Mutating a minibinder against a bacterial ferredoxin

A leucine in a surface loop of this bacterial ferredoxin offers a hydrophobic foothold in a site otherwise rich in glutamate and aspartate. The ferredoxin is our target, and the binder is an 88-residue miniprotein. All structures here are predicted, and every outcome is computed from them rather than measured.

Target sequence: MPKITLLKDDKEYILDAEIGENILEIALANDIEIQHNCGGVCACSTCHIHVLDGMENLSELTDEEEEQLDEAWDLSLDSRLSCQCVVSGDAKVKVIN

Starting binder: DNYKNVSFKEAMELVERLRKKGQSNKQLARFLNSYSLAHAKGGIAPEYFLDKNGRIRKRERKFSKKKIEKGRREFKRLLKRAKKILRQ

Modelled complex:
């Protein structure tokens, strides 16, 4: 069972996830808020996260996600949209918004 | 779009600018590895990794054709992302 380490507001959460869930779903299921103005359908950049570890355990980034990240502030080489990060193993992420 | 024409000097200049924008050594090593795979000759190129002190080191390695093809796609994407970061 994958372990997702999520950093938000200087707090660290270690969450149990099922393979096939995305990071946004996992956070919300554990009462951890991540902005998702479009409802998690890759039509905004508000669910922006930085992937600190385990990028290889997240589904591949698509051109649609890359395009939406044009609107993200504090963009980094490891930036993803949490709603598009389908989990297949352990990962560590930081909530940006 | 013409990622193959990026020289190593240009790649290192991008790395330094990205560092000033707060990219970590782990992120920069990922960028450098993608550059390295995209410019490998005969399947041979440097592999970049972090030592136990978190510093970027390199070693010469031979890579499979599959790994090199994946690295080319990664470099194309990371080069585009780098340009976005540097505009902010």
């Amino acid at each position: 069972m994958p372990k997702i380490t999520l950093l938000k507001d200087d707090k660290e959460y270690i969450l149990d996830a099922e393979i096939g869930e995305n990071i946004l779903e996992i956070a919300l299921a554990n009462d951890i808020e991540i902005q998702h103005n479009c409802g998690g359908v890759c039509a905004c950049s508000t669910c922006h996260i930085h992937v600190l570890d385990g990028m290889e355990n997240l589904s591949e980034l698509t051109d649609e996600e890359e395009e939406q990240l044009d609107e993200a502030w504090d963009l980094s080489l490891d930036s993803r949209l949490s709603c598009q990060c389908v989990v297949s193993g352990d990962a560590k992420v930081k909530v940006i918004n | 779009d013409n990622y193959k024409n990026v020289s190593f000097k240009e790649a290192m200049e991008l790395v330094e600018r990205l560092r000033k924008k707060g990219q970590s050594n782990k992120q920069l090593a990922r960028f450098l590895n993608s550059y390295s795979l995209a410019h490998a000759k005969g399947g041979i190129a440097p592999e970049y990794f972090l030592d136990k002190n978190g510093r970027i080191r390199k070693r010469e390695r031979k890579f499979s054709k599959k790994k090199i093809e994946k690295g080319r796609r990664e470099f194309k994407r990371l080069l585009k992302r780098a340009k976005k970061i540097l505009r902010q």

That leucine is the target's Leu77. The binder meets it with Gln23 from a loop, Gln27 and Arg30 from helix 2, and Arg81 and Ile85 from helix 3. Every mutation below is in the binder, and each variant is compared with its parent, the best design so far.

We begin with Lys84→Glu in helix 3. The lysine forms salt bridges with target Glu66 and Asp70, hydrogen-bonds to the Glu66 backbone and rests against Leu75. With this mutation applied, predicted binding is reduced. Only the Leu75 contact survives, and the new negative charge probably repels the acidic pair. The lysine stays.

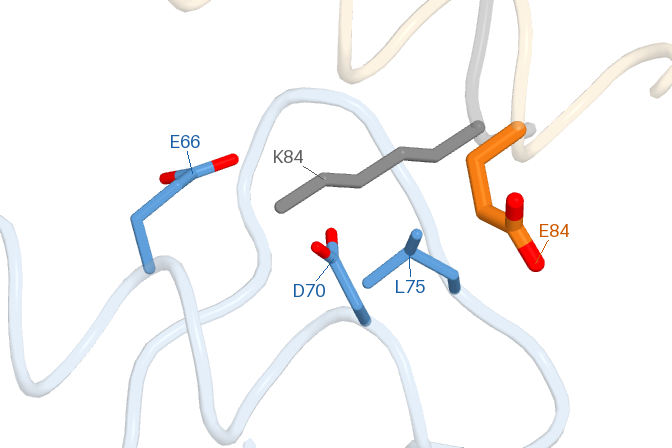
Lys84→Glu near target Glu66, Asp70 and Leu75, with the old side chain gray, the new one orange and target residues blue. Here and below, any dashes link polar atoms that lie close in one sampled model; the text follows the consensus of the predictions, so the two can differ.

Next, Ile85→Thr alters a helix 3 residue lying against target Leu75, Ser76 and Leu77. Modelled binding is diminished. Threonine keeps Leu75 and hydrogen-bonds to its backbone, but leaves Ser76 and Leu77. Binder Gln88 gains contacts with target Trp73 and Asp74, which apparently cannot repay the lost packing.

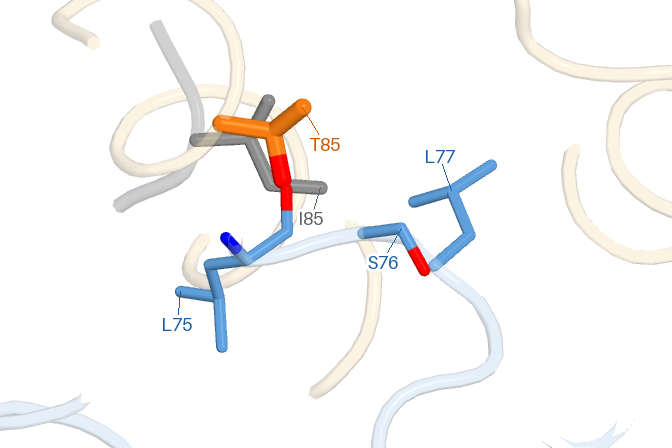
Ile85→Thr beside target Leu75, Ser76 and Leu77.

Arg81→Pro replaces a helix 3 residue that pairs with target Glu66, lies along Leu75 and Leu77, and hydrogen-bonds to the Ser76 and Ser79 backbones. With proline in place, the design is predicted to bind far worse. No reliable bound arrangement emerges. Proline cannot supply arginine's charge or hydrogen bonds, and probably disrupts the helix too.

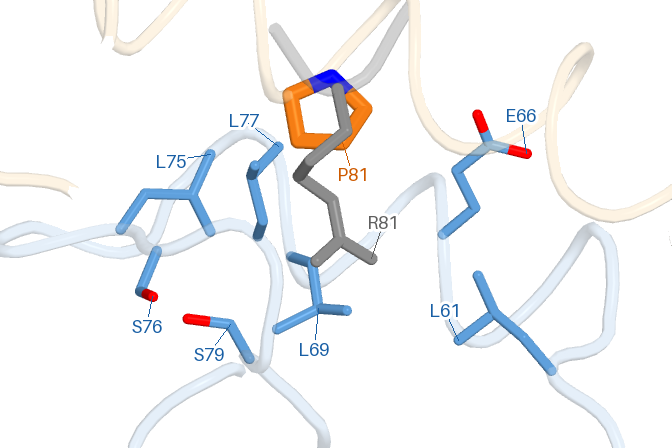
Arg81→Pro among target residues including Glu66, Leu75, Ser76 and Leu77.

Lys58→Tyr falls in strand 2, where the lysine has no lasting contact with the target. Following this mutation, the target is expected to be bound about as well as by the parent. Tyrosine finds no steady partner either, which likely explains the indifference, and it is not adopted.

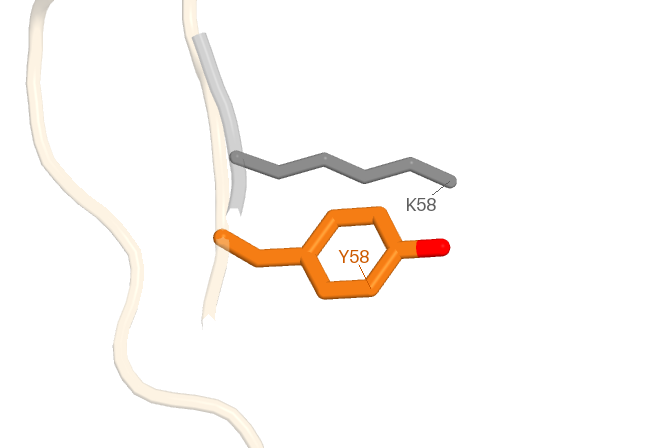
Lys58→Tyr, with no target residue near enough to draw.

Arg81→Gln returns to the arginine linking target Glu66 with the Leu77 loop. Once glutamine is in the sequence, computed affinity is lower. It still touches both target leucines and bonds to the Ser76 backbone, but loses the Ser79 bond and the salt bridge. Binder Lys80 picks up Glu66, so a nearby charge seems a poor substitute for arginine's combination of charge, reach and hydrogen bonding.

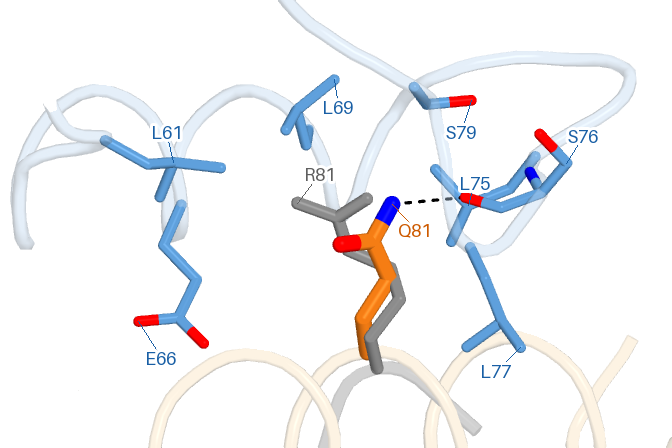
Arg81→Gln with target Glu66, Leu75, Ser76, Leu77 and Ser79.

Leu18→Phe and Ile85→Leu come together. Leu18, in helix 1, grazes target Leu77, while Ile85 covers Leu75 through Leu77. With both applied, predicted binding is reduced. Phe18 now presses on Leu77 and Leu85 keeps the isoleucine's partners, but despite gains elsewhere, binder Gln23 loses its hold on target Ser76 and Leu77. The ring may crowd it out, though neither mutation can be blamed individually.

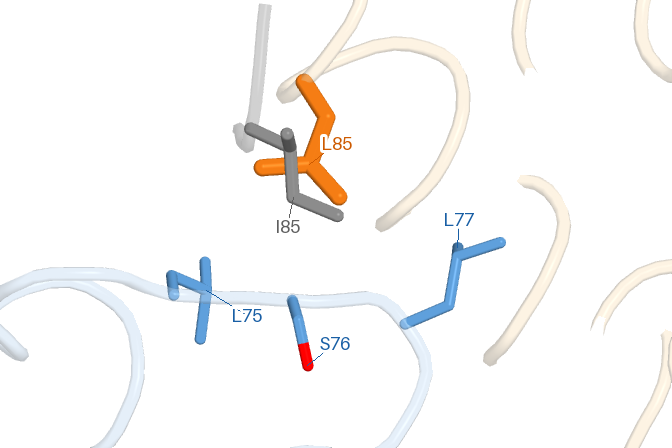
Ile85→Leu beside target Leu75, Ser76 and Leu77.

Here Leu18→Ile is examined alone, at that same glancing contact with target Leu77. Modelled binding is essentially unaffected. Isoleucine sits more fully against Leu77, but this modest hydrophobic gain seems to matter little. The starting design remains the parent.

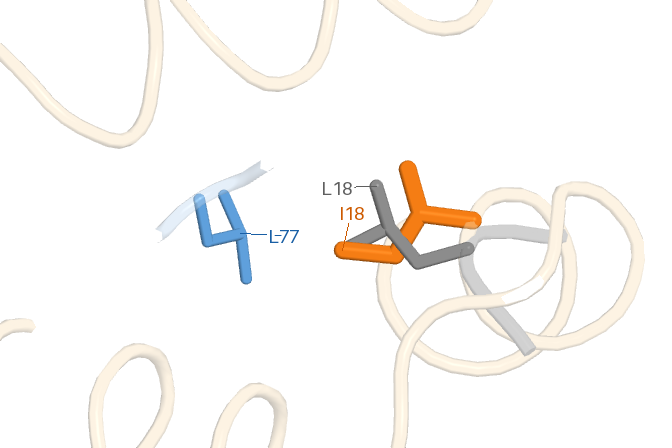
Leu18→Ile next to target Leu77.

Phe31→Leu in helix 2 is paired with Lys80→Ile in helix 3. The old residues only brush target Leu77 and Glu66, respectively. With these in place, the design is predicted to bind better. Leu31 remains marginal, while Ile80 settles against Glu66. Binder Arg30, Arg81 and Lys84 add packing with target Met55, Ser79 and Glu66, in that order. A snugger fit is the likely reason, although the credit cannot be divided. Both mutations enter the parent.

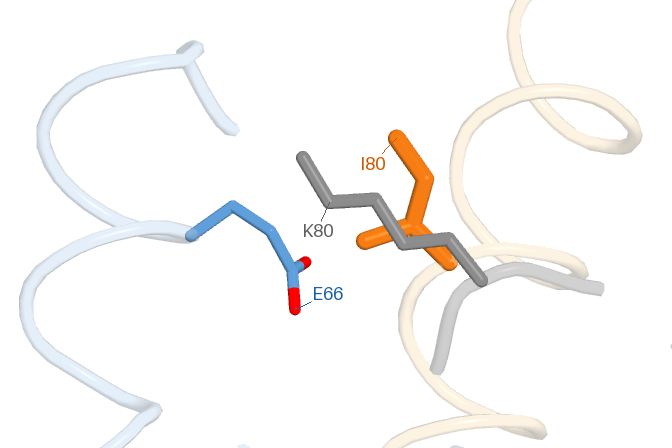
Lys80→Ile next to target Glu66.

Ile80→Ala and Lys84→Phe change two residues that lean on target Glu66, the lysine also forming salt bridges with it and Asp70. Following these mutations, expected binding is far worse than the parent's. Alanine makes no steady contact, and phenylalanine merely rests on Asp70. Losing both packing and charge pairing along this acidic helix probably explains the large drop.

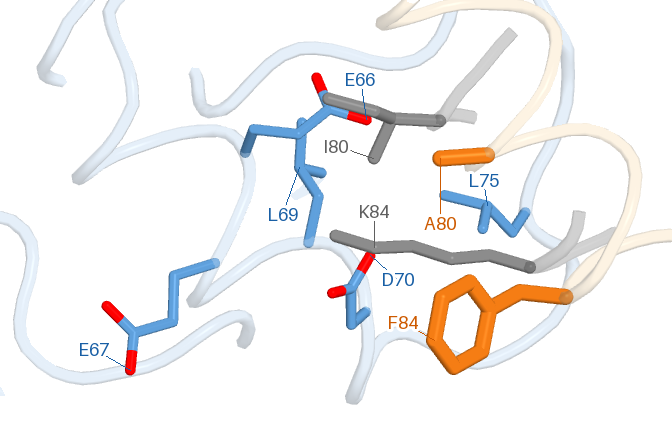
Lys84→Phe and Ile80→Ala near target Glu66, Asp70 and Leu75.

Gln23→Asn shortens the loop residue that touches target Ser76 and Leu77 and hydrogen-bonds to the latter's backbone. Once asparagine is present, computed affinity is lower. Those interactions all persist, and the only loss is between binder Arg77 and target Thr62. The contacts do not clearly explain this result.

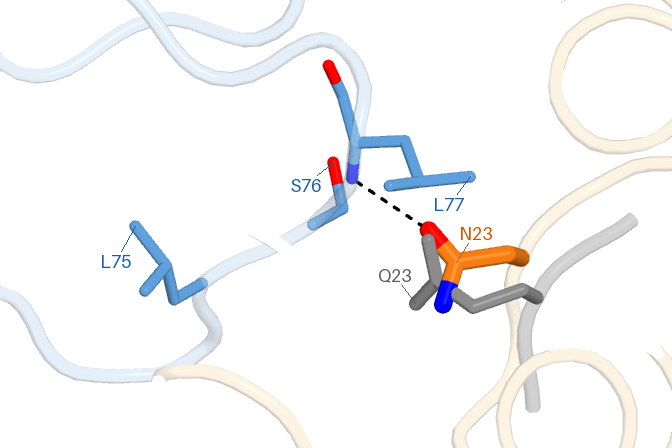
Gln23→Asn beside target Leu75, Ser76 and Leu77.

Leu28→Trp enlarges a helix 2 residue that just reaches target Leu77. With it applied, predicted binding is greatly reduced. Tryptophan has no stable target contact, and binder Arg30 loses target Met55. These changes seem too small for the effect; perhaps the bulky ring disturbs the binder's own packing.

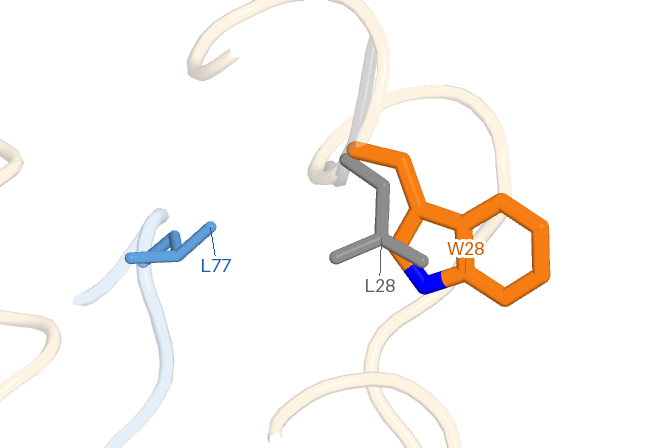
Leu28→Trp with target Leu77.

Now consider Arg77→Gln with Arg81→Leu, both in helix 3. Arg77 touches target Leu61 and Thr62 and pairs with Asp63, while Arg81 joins Glu66 to the Leu77 loop. Modelled binding is diminished. Gln77 keeps only Leu61, and Leu81 makes just faint contacts. Both positions lose their salt bridges, and a new one from binder Arg87 to target Asp70 apparently cannot compensate.

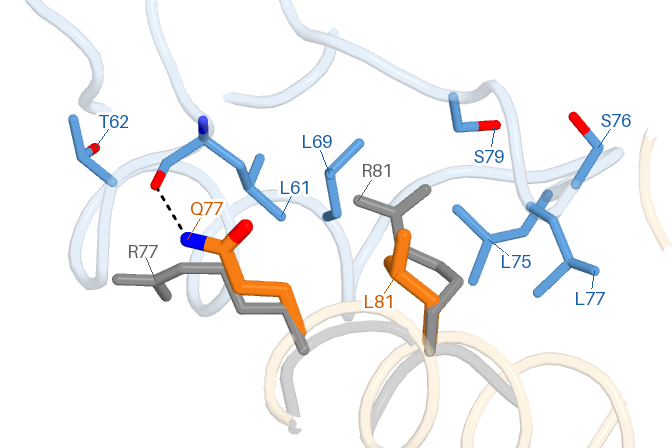
Arg81→Leu and Arg77→Gln near target Leu61, Thr62, Leu75 and Leu77.

Leu78→Ala trims a helix 3 residue in slight contact with target Leu77. With alanine in place, the design is predicted to bind better. Ala78 has no steady target contact, but binder Arg77 gains a salt bridge to target Glu60, and Arg81 packs against target Glu66. Meanwhile, binder Arg30 loses its bond to the Leu77 backbone, and Lys84 its packing on Glu66. The smaller side chain may let the helix settle differently, though this mixed exchange is inconclusive. Ala78 is carried forward.

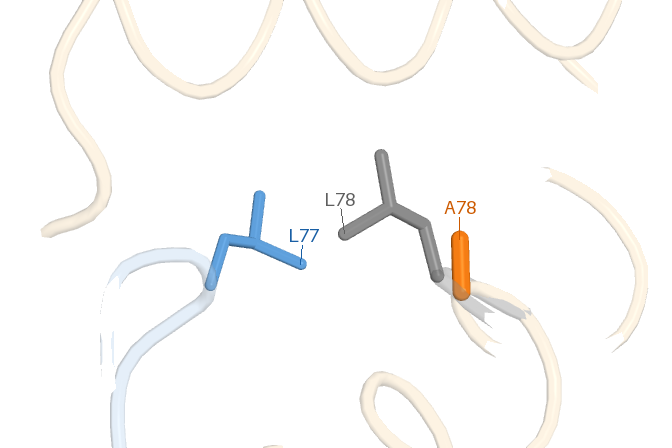
Leu78→Ala with target Leu77.

Gln27→Asn shortens a helix 2 residue that lies against target Leu77 and Asp78 and hydrogen-bonds to Asp78. Following this mutation, the target is expected to be bound better than by the parent. Asparagine preserves those contacts, while binder Leu18 closes on Leu77 and Gln23 gains a hydrogen bond to target Ser76. The shorter amide plausibly draws its neighbors inward. Asn27 joins the parent.

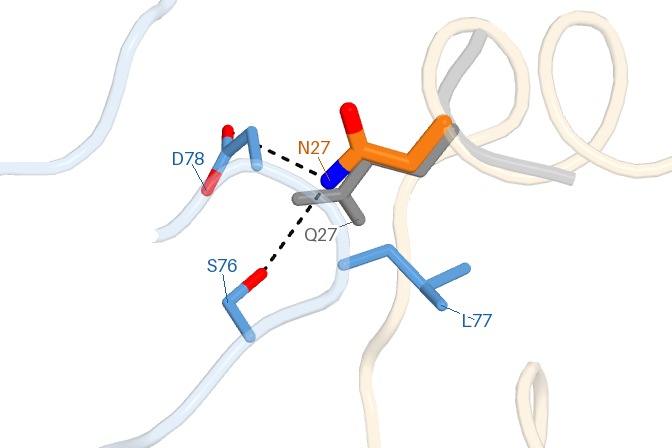
Gln27→Asn beside target Ser76, Leu77 and Asp78.

Gln23→Leu is combined with Ile80→Lys. The glutamine hydrogen-bonds to target Ser76 and the Leu77 backbone, and the isoleucine rests on Glu66. Once both mutations are in the sequence, computed affinity is much lower. Leu23 retains only packing with Leu77, Lys80 scarcely reaches Glu66, and binder Asn27 loses its bond to target Asp78. Lost hydrogen bonding around the loop probably contributes, but neither mutation is isolated here.

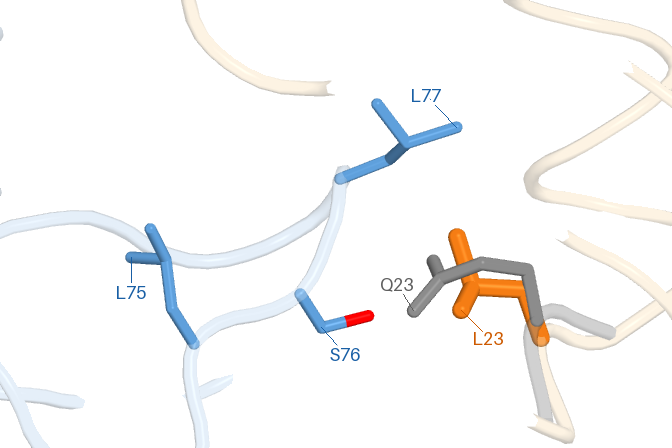
Gln23→Leu beside target Leu75, Ser76 and Leu77.

Arg81→Leu is now tried alone, replacing the partner of target Glu66, Leu75, Ser76, Leu77 and Ser79. With it applied, predicted binding is greatly reduced. Leucine keeps both target leucines but none of the polar interactions. Binder Lys84 also loses its salt bridge to Glu66, although Arg77 gains one. Hydrophobic contact alone appears insufficient at this position.

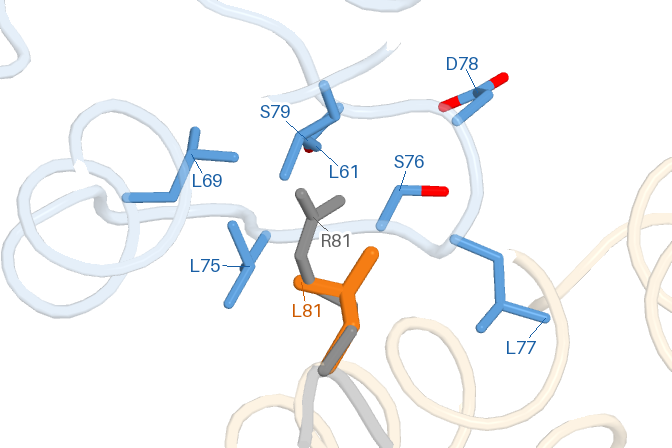
Arg81→Leu among target residues including Leu75, Ser76, Leu77 and Ser79.

The best design overall carries Gln27→Asn, Phe31→Leu, Leu78→Ala and Lys80→Ile. It is predicted to bind far better than the start, with a confidently modelled interface.

Final binder: DNYKNVSFKEAMELVERLRKKGQSNKNLARLLNSYSLAHAKGGIAPEYFLDKNGRIRKRERKFSKKKIEKGRREFKRALIRAKKILRQ

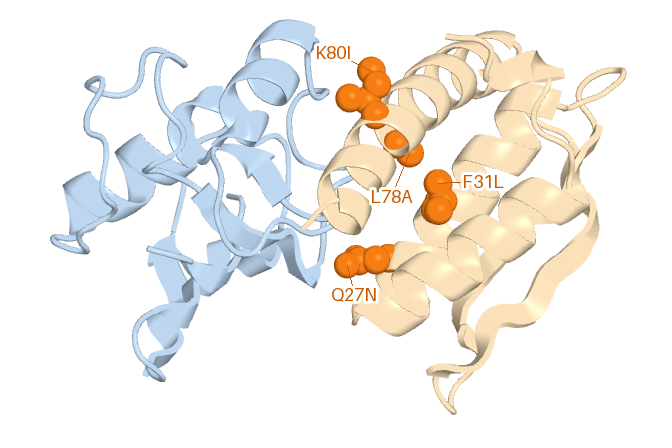
The final complex, with the target pale blue, the binder pale orange and side chains that differ from the start as orange spheres.

Against this target, the predictions favor packing and hydrogen bonds around the Leu77 loop, with positive charges facing the neighboring acids. On the binder, Arg81 does both jobs, and no replacement tried matches it. Lys84 pairs with target Glu66 and Asp70, and Arg77 with target Glu60 and Asp63. The loop is best served by hydrophobic Ile85, the longer amide of Gln23 and the shorter amide of Asn27. A small residue at binder position 78 is favored, as are Leu31 and Ile80 together. The predictions argue against an acid at 84, an uncharged residue at 81, threonine at 85 and tryptophan at 28, and against combinations that trade salt bridges or hydrogen bonds for hydrophobic bulk.